# Shaping a minibinder against a BON domain protein

The target was a BON domain-containing protein from the Terrabacteria group, possibly a single domain of it. Its binding site combined one face of a helix with a neighboring strand edge.

Target sequence: MSDNAGYDIRLAGHLDSRWADWFDGCTITNASDGTAVIHGRALDQAALHGLLQKVRDVGLPLLSVTPVEYLD

Starting minibinder, 76 residues: GPPLFTYIIKAVILYRRTGKVEKFTWTILAESDEKAEKIYKIIKKAIKSGKDIKKLLIWLEPPNGQVVFEFHLVRN

Here is the predicted structure of the unmutated complex.
Amino acid sequence: MSDNAGYDIRLAGHLDSRWADWFDGCTITNASDGTAVIHGRALDQAALHGLLQKVRDVGLPLLSVTPVEYLD
Amino acid sequence: GPPLFTYIIKAVILYRRTGKVEKFTWTILAESDEKAEKIYKIIKKAIKSGKDIKKLLIWLEPPNGQVVFEFHLVRN
């Protein structure tokens, strides 16, 4: 099993500091183009499901959900 | 950049433990049907893997509003 599998979720908007605790366990990058990326490391499908429920609560549109492999 | 179109993913989930029905809506901005479908498939796969899912109905609504890729799962 690869423990380096994860997902990047890009949203159409920035996430202010109040969302940092909401996405505990994820790194958030607010990009200069006005989007935000939630970096979900080591996510299995159940963890991705939980993350998507949290994304629903934010209310920003999804731009992409990208499987990523973290090399390390 | 290329124009983005609005897609909607909707799901209706019946949870096994609580018997609760919950409805979800995700708004997707994508440049094509193909890109929206990729996102839909990833979301569907993630929800399908949930162990507490008794029933799942999930579908995609492209900009024209037609329901596409409807998927229905029932577990005993």
């Amino acid at each position: 099993m690869s423990d380096n599998a994860g997902y990047d979720i890009r949203l159409a908007g920035h996430l202010d500091s109040r969302w940092a605790d909401w996405f505990d366990g994820c790194t958030i990058t607010n990009a200069s183009d006005g989007t935000a990326v939630i970096h979900g490391r080591a996510l299995d499908q159940a963890a991705l499901h939980g993350l998507l429920q949290k994304v629903r609560d934010v209310g920003l549109p999804l731009l992409s959900v990208t499987p990523v492999e973290y090399l390390d | 950049g290329p124009p983005l179109f609005t897609y909607i993913i909707k799901a209706v989930i019946l949870y096994r433990r609580t018997g609760k029905v919950e409805k979800f809506t995700w708004t997707i901005l994508a440049e094509s049907d193909e890109k929206a479908e990729k996102i839909y498939k990833i979301i569907k796969k993630a929800i399908k893997s949930g162990k507490d899912i008794k029933k799942l109905l999930i579908w995609l609504e492209p900009p024209n509003g037609q329901v596409v890729f409807e998927f229905h799962l029932v577990r005993n």

The target helix presented Q45, L48, H49, L52, Q53 and R56, while P61 led into the strand carrying L62 through V65. The binder met this surface mainly with its second strand and first helix. All structures and binding effects here are a prediction model's estimates, presumably reasonable but never measured.

## The binder's first helix and second strand

In step 1, E22->G, I39->A and A46->L in the binder produced far looser predicted binding than the starting design, the initial running best. Binder E22 had formed a salt bridge with target R56, and I39 had rested on target S64. Binder A46 had fitted against target L48 and H49, with a backbone hydrogen bond to Q45. The variant could not be placed reliably, but a lost charge pair and crowding by leucine were plausible causes.

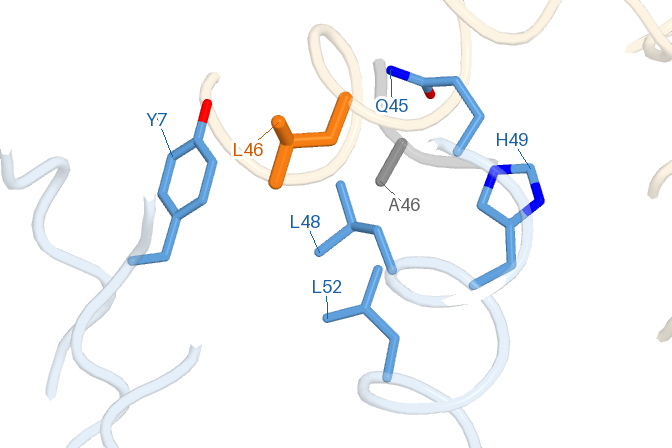
Binder A46->L near target Y7, Q45, L48, H49 and L52, with the old side chain gray, the new one orange and target residues blue. In every panel, a dashed line is a polar contact in that particular model; the text goes by what most predictions agree on, which may be fewer bonds.

In step 2, the F24->E and A46->H variant was compared with the running best, and its predicted binding was judged far worse. Binder F24 had lain against target Q53 and R56. No dependable complex emerged, perhaps because histidine needed more room than alanine beside the target helix.

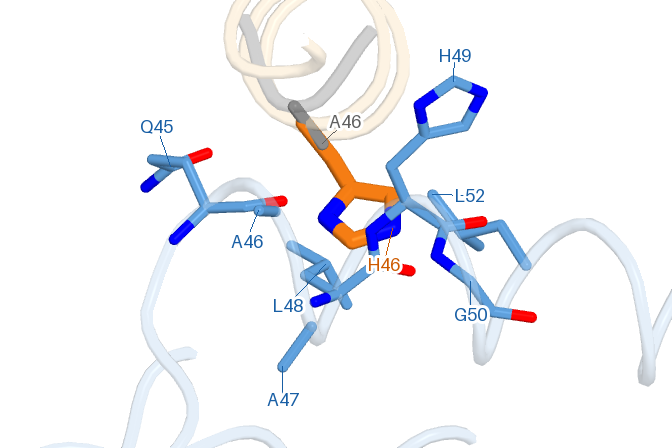
Binder A46->H, overlaid on the earlier pose, near target Q45, L48, H49 and L52.

Computationally, the step 3 binder carrying F24->E and T25->A bound very unfavorably compared with the running best. Binder T25 had only grazed target R56, but threonine favors strands more than alanine does. Losing it together with the aromatic ring may have unsettled the strand, although the modelled complex was too uncertain to tell.

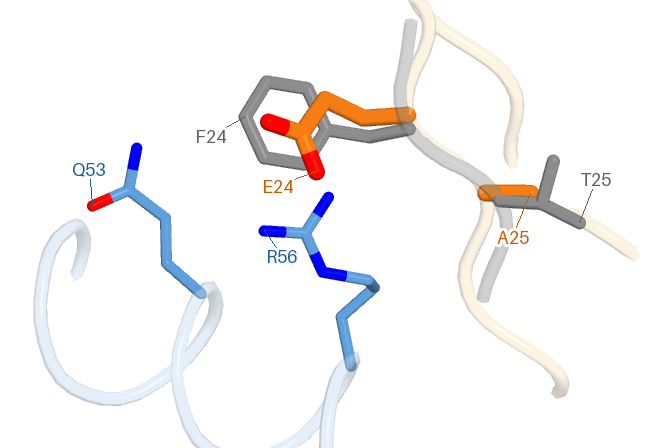
Binder F24->E and T25->A, overlaid on the earlier pose, near target Q53 and R56.

## The target's strand edge

Incorporating I28->W and K45->Q in step 4 was predicted to reduce affinity. Binder I28 had touched target L62, and binder K45 had leaned on target Q45. The new arrangement was unresolved; tryptophan may have been too bulky where the strands met.

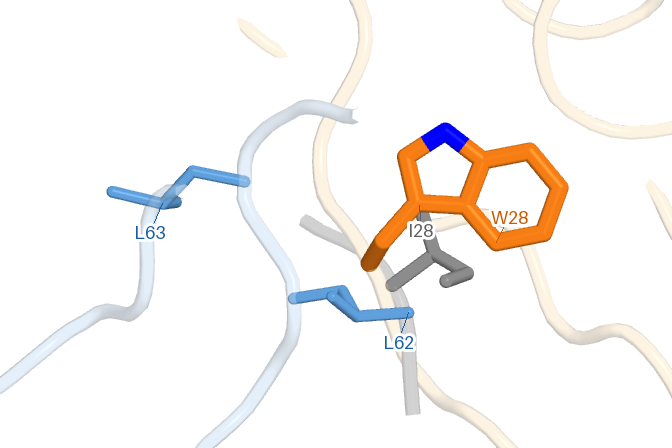
Binder I28->W beside target L62 and L63.

In step 5, L29->F and A46->Q produced far looser modelled binding than the running best, with no trustworthy placement. Binder L29 had covered target P61 and L63 while pairing its backbone with L62. Both mutations enlarged contacting side chains, so either might have pushed the partners apart.

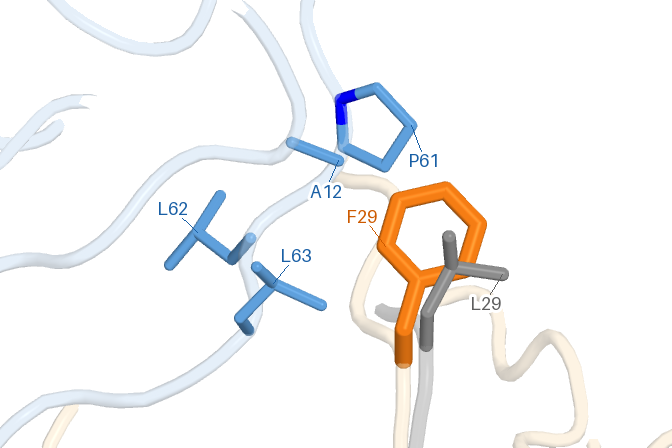
Binder L29->F, overlaid on the earlier pose, near target A12, P61, L62 and L63.

The step 6 variant combined I8->T, F24->E and L29->Q, and its computed binding was judged far worse. Glutamine presumably suited the nonpolar target P61 and L63 less well than leucine. Binder I8 had no lasting target contact, so threonine there may have affected the fold. Without a reliable complex, these remained inferences.

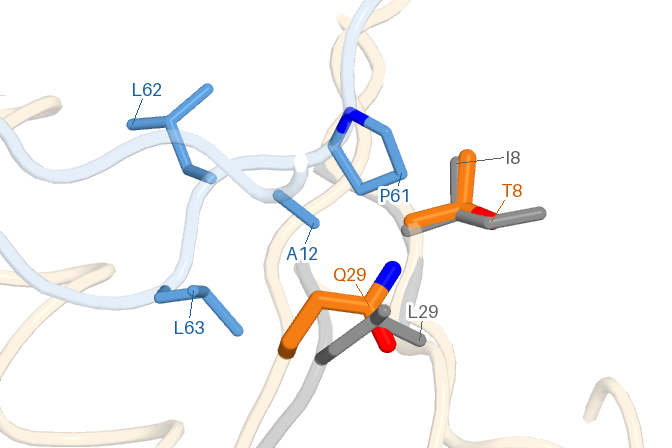
Binder L29->Q and I8->T, overlaid on the earlier pose, with target A12, P61, L62 and L63.

Computationally, the step 7 binder carrying I28->L and I39->Y bound far more favorably than the running best and replaced it. Binder L28 kept the contact with target L62, while Y39 extended from target S64 to V65. Binder I43 also reached V65, and K23 and I47 gained backbone hydrogen bonds to target R56 and H49, respectively, although binder A46 lost contact with H49. Leucine's different branching or tyrosine's larger surface may have improved the fit.

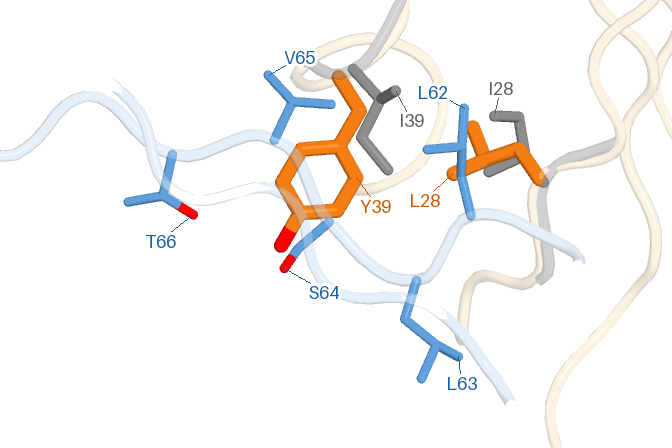
Binder I39->Y and I28->L along target L62 through T66.

## The face of the target helix

Incorporating F24->S, Y39->N and I43->Y in step 8 was expected to reduce affinity sharply. The first two mutations removed rings that had lain against the target's helix and strand. The third put a larger ring where binder I43 had fitted against target L52 and V65. No convincing pose resulted, possibly reflecting both gaps and crowding.

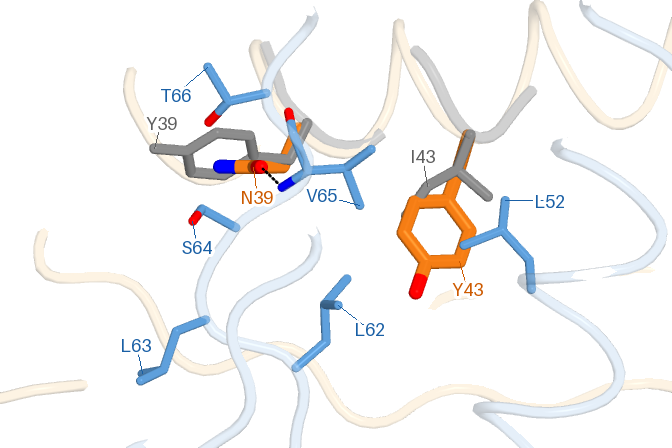
Binder I43->Y and Y39->N near target L52 and L62 through T66.

In step 9, F24->E, Y39->I and P62->R produced tighter predicted binding, and all were carried forward alongside L28. Where phenylalanine had offered only packing, binder E24 hydrogen-bonded to target H49 and Q53. Binder A46 regained target H49, while binder R62 made no consistent target contact. Binder positions 39 and 43 lost target V65, T27 lost target P61, and K23 lost its bond to target R56.

The new hydrogen bonds plausibly outweighed these losses. Glutamate had also appeared in steps 2, 3 and 6, so its value apparently depended on the accompanying mutations or on the presence of L28.

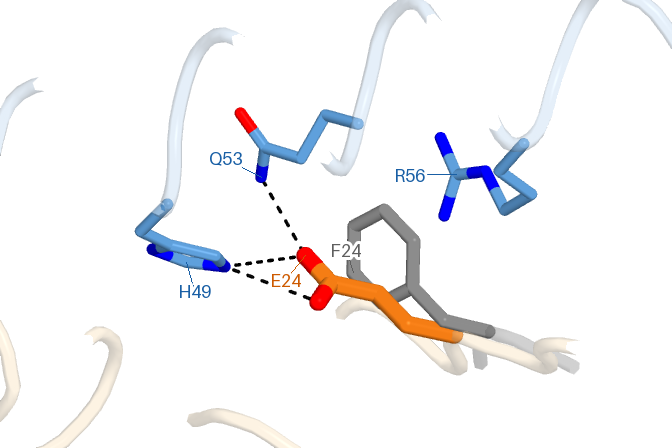
Binder F24->E facing target H49, Q53 and R56.

The K23->H and E24->Q variant of step 10 was set against this running best, and its predicted binding was far worse. Binder K23 had only brushed target R56. Glutamine can hydrogen-bond but lacks glutamate's charge, which may have mattered near that arginine. The variant's own contacts could not be established.

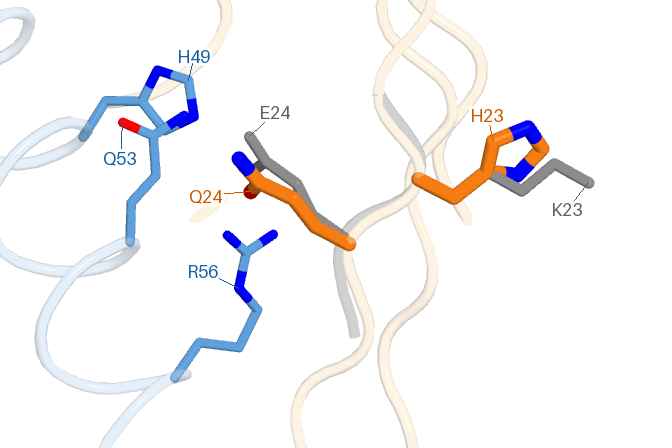
Binder E24->Q and K23->H, overlaid on the earlier pose, near target H49, Q53 and R56.

Computationally, the step 11 binder carrying I13->Y, T25->E and I47->T bound much less favorably than the running best and found no settled position. Binder I47 had pressed against target H49, whereas I13 and T25 had made only glancing contacts. A smaller, polar threonine may have given up that packing, or the other mutations may have disturbed the binder's sheet.

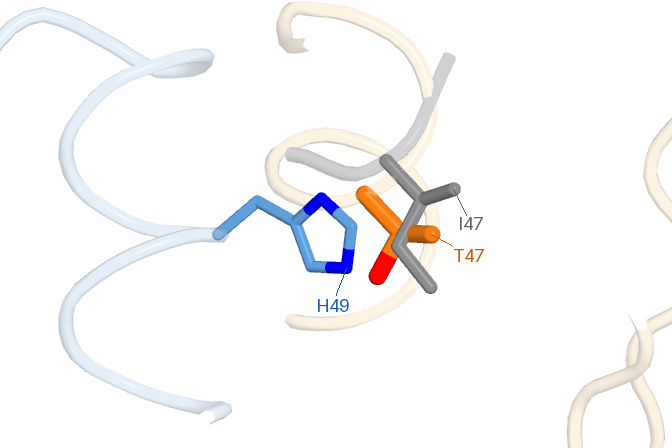
Binder I47->T, overlaid on the earlier pose, beside target H49.

## The strand pairing and the binder's periphery

Incorporating K23->R, L29->Q and V67->I in step 12 was predicted to reduce affinity greatly. The mutations at binder positions 23 and 67 were conservative and involved little or no target contact. Suspicion therefore fell on the polar glutamine replacing leucine against target P61 and L63, though no reliable structure confirmed this.

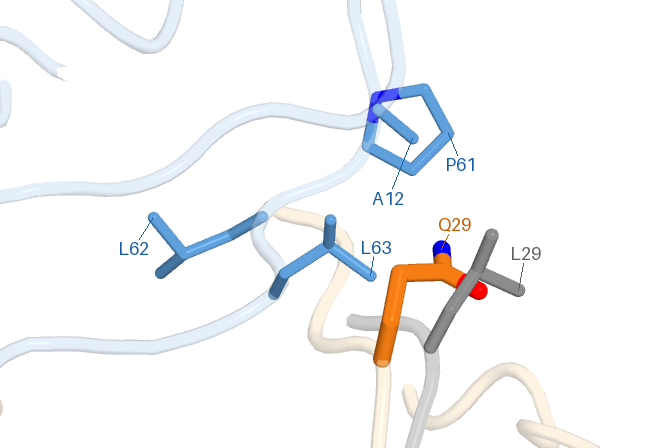
Binder L29->Q, overlaid on the earlier pose, near target A12, P61, L62 and L63.

In step 13, E37->L and K48->S produced tighter computed binding, and both joined the running best. Neither position in the binder's first helix held a steady target contact before or after, so the contacts did not explain the gain.

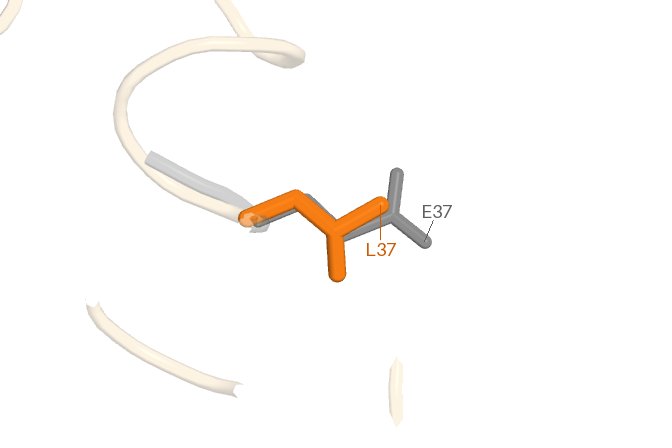
Binder E37->L, with no target residue near enough to draw.

## Around target H49 and R56

The I13->H and E24->N variant of step 14 was judged far worse than the running best in predicted binding. In that running best, binder E24 formed a salt bridge with target R56 besides its bonds to H49 and Q53, while binder I13 scarcely reached H49. The variant's placement was uncertain, but the shorter, neutral asparagine probably could not sustain this network.

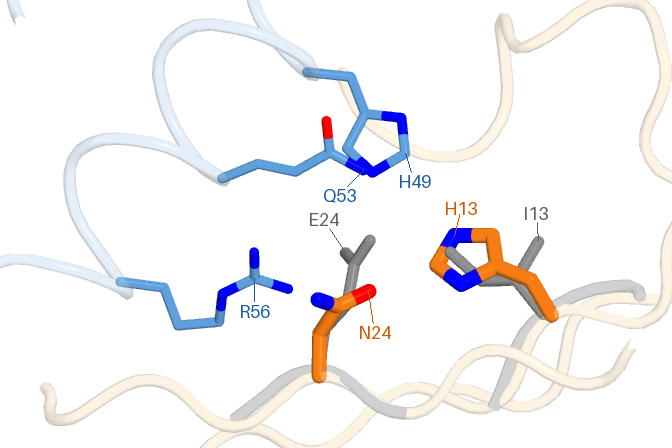
Binder E24->N and I13->H, overlaid on the earlier pose, near target H49, Q53 and R56.

Computationally, the step 15 binder carrying I39->M, I42->V and A46->Y bound very unfavorably compared with the running best, without a well-defined complex. Binder I39 had contacted target L62 and S64, and I42 had contacted target V65. That packing may have loosened, and tyrosine probably overfilled the space by target L48 and H49. Every enlargement of binder A46 had fared badly, although none was tested alone.

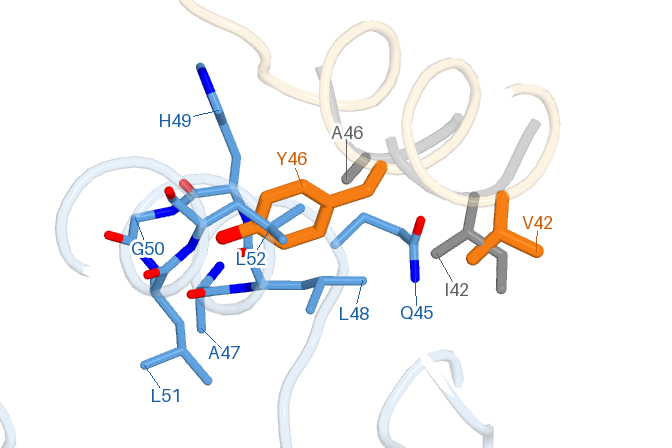
Binder A46->Y and I42->V, overlaid on the earlier pose, near target Q45, L48, H49 and L52.

Incorporating R17->K, E24->F and I58->M in step 16 was expected to reduce affinity greatly. Binder positions 17 and 58 remained without steady target contacts. Phenylalanine still lay against target Q53 and R56 but could form neither the hydrogen bonds nor the salt bridge. That loss probably outweighed new contacts from binder W26 to target L62 and from binder T27 to target P61.

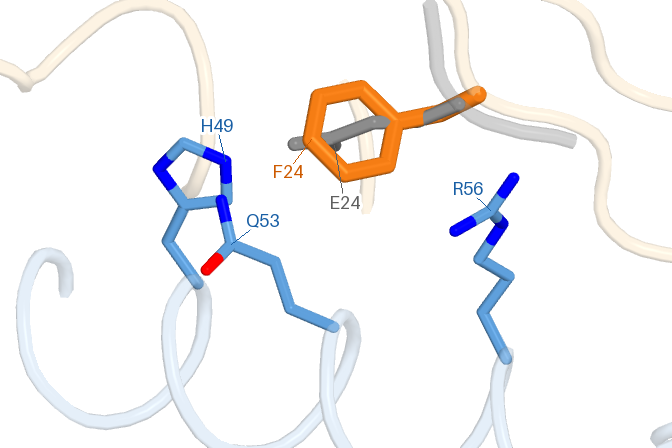
Binder E24->F facing target H49, Q53 and R56.

## The whole interface

The best design came from step 13 and was predicted to bind far better than the start. It carried F24->E, I28->L, E37->L, K48->S and P62->R.

Final sequence: GPPLFTYIIKAVILYRRTGKVEKETWTLLAESDEKALKIYKIIKKAISSGKDIKKLLIWLERPNGQVVFEFHLVRN

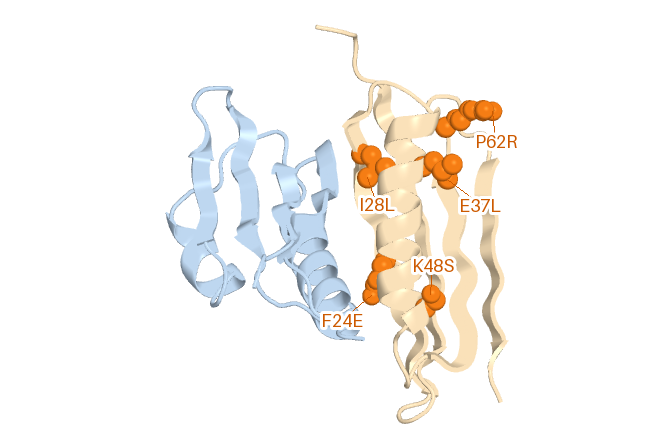
The final complex, with the target pale blue, the binder pale orange and side chains that differ from the start as orange spheres.

Against the target helix, the predictions favored glutamate at binder position 24, reaching target H49, Q53 and R56, at least in designs that also had L28 and R62. Binder W26, never varied, lay against target L52 and R56 and hydrogen-bonded to the L52 backbone. A small A46 and nonpolar I43 and I47 completed this side of the binder.

Along the target strand, the predictions favored backbone pairing from binder T27 and L29 to target L62, with aliphatic side chains at binder positions 28, 29, 39 and 42 covering target P61 through V65. Tyrosine was also accommodated at 39. They disfavored variants with larger residues at 46, bulky rings at 28, 29 or 43, polar residues at 29 or 47, or neutral replacements for E24. Because every step combined mutations, each preference remained an inference from the series as a whole.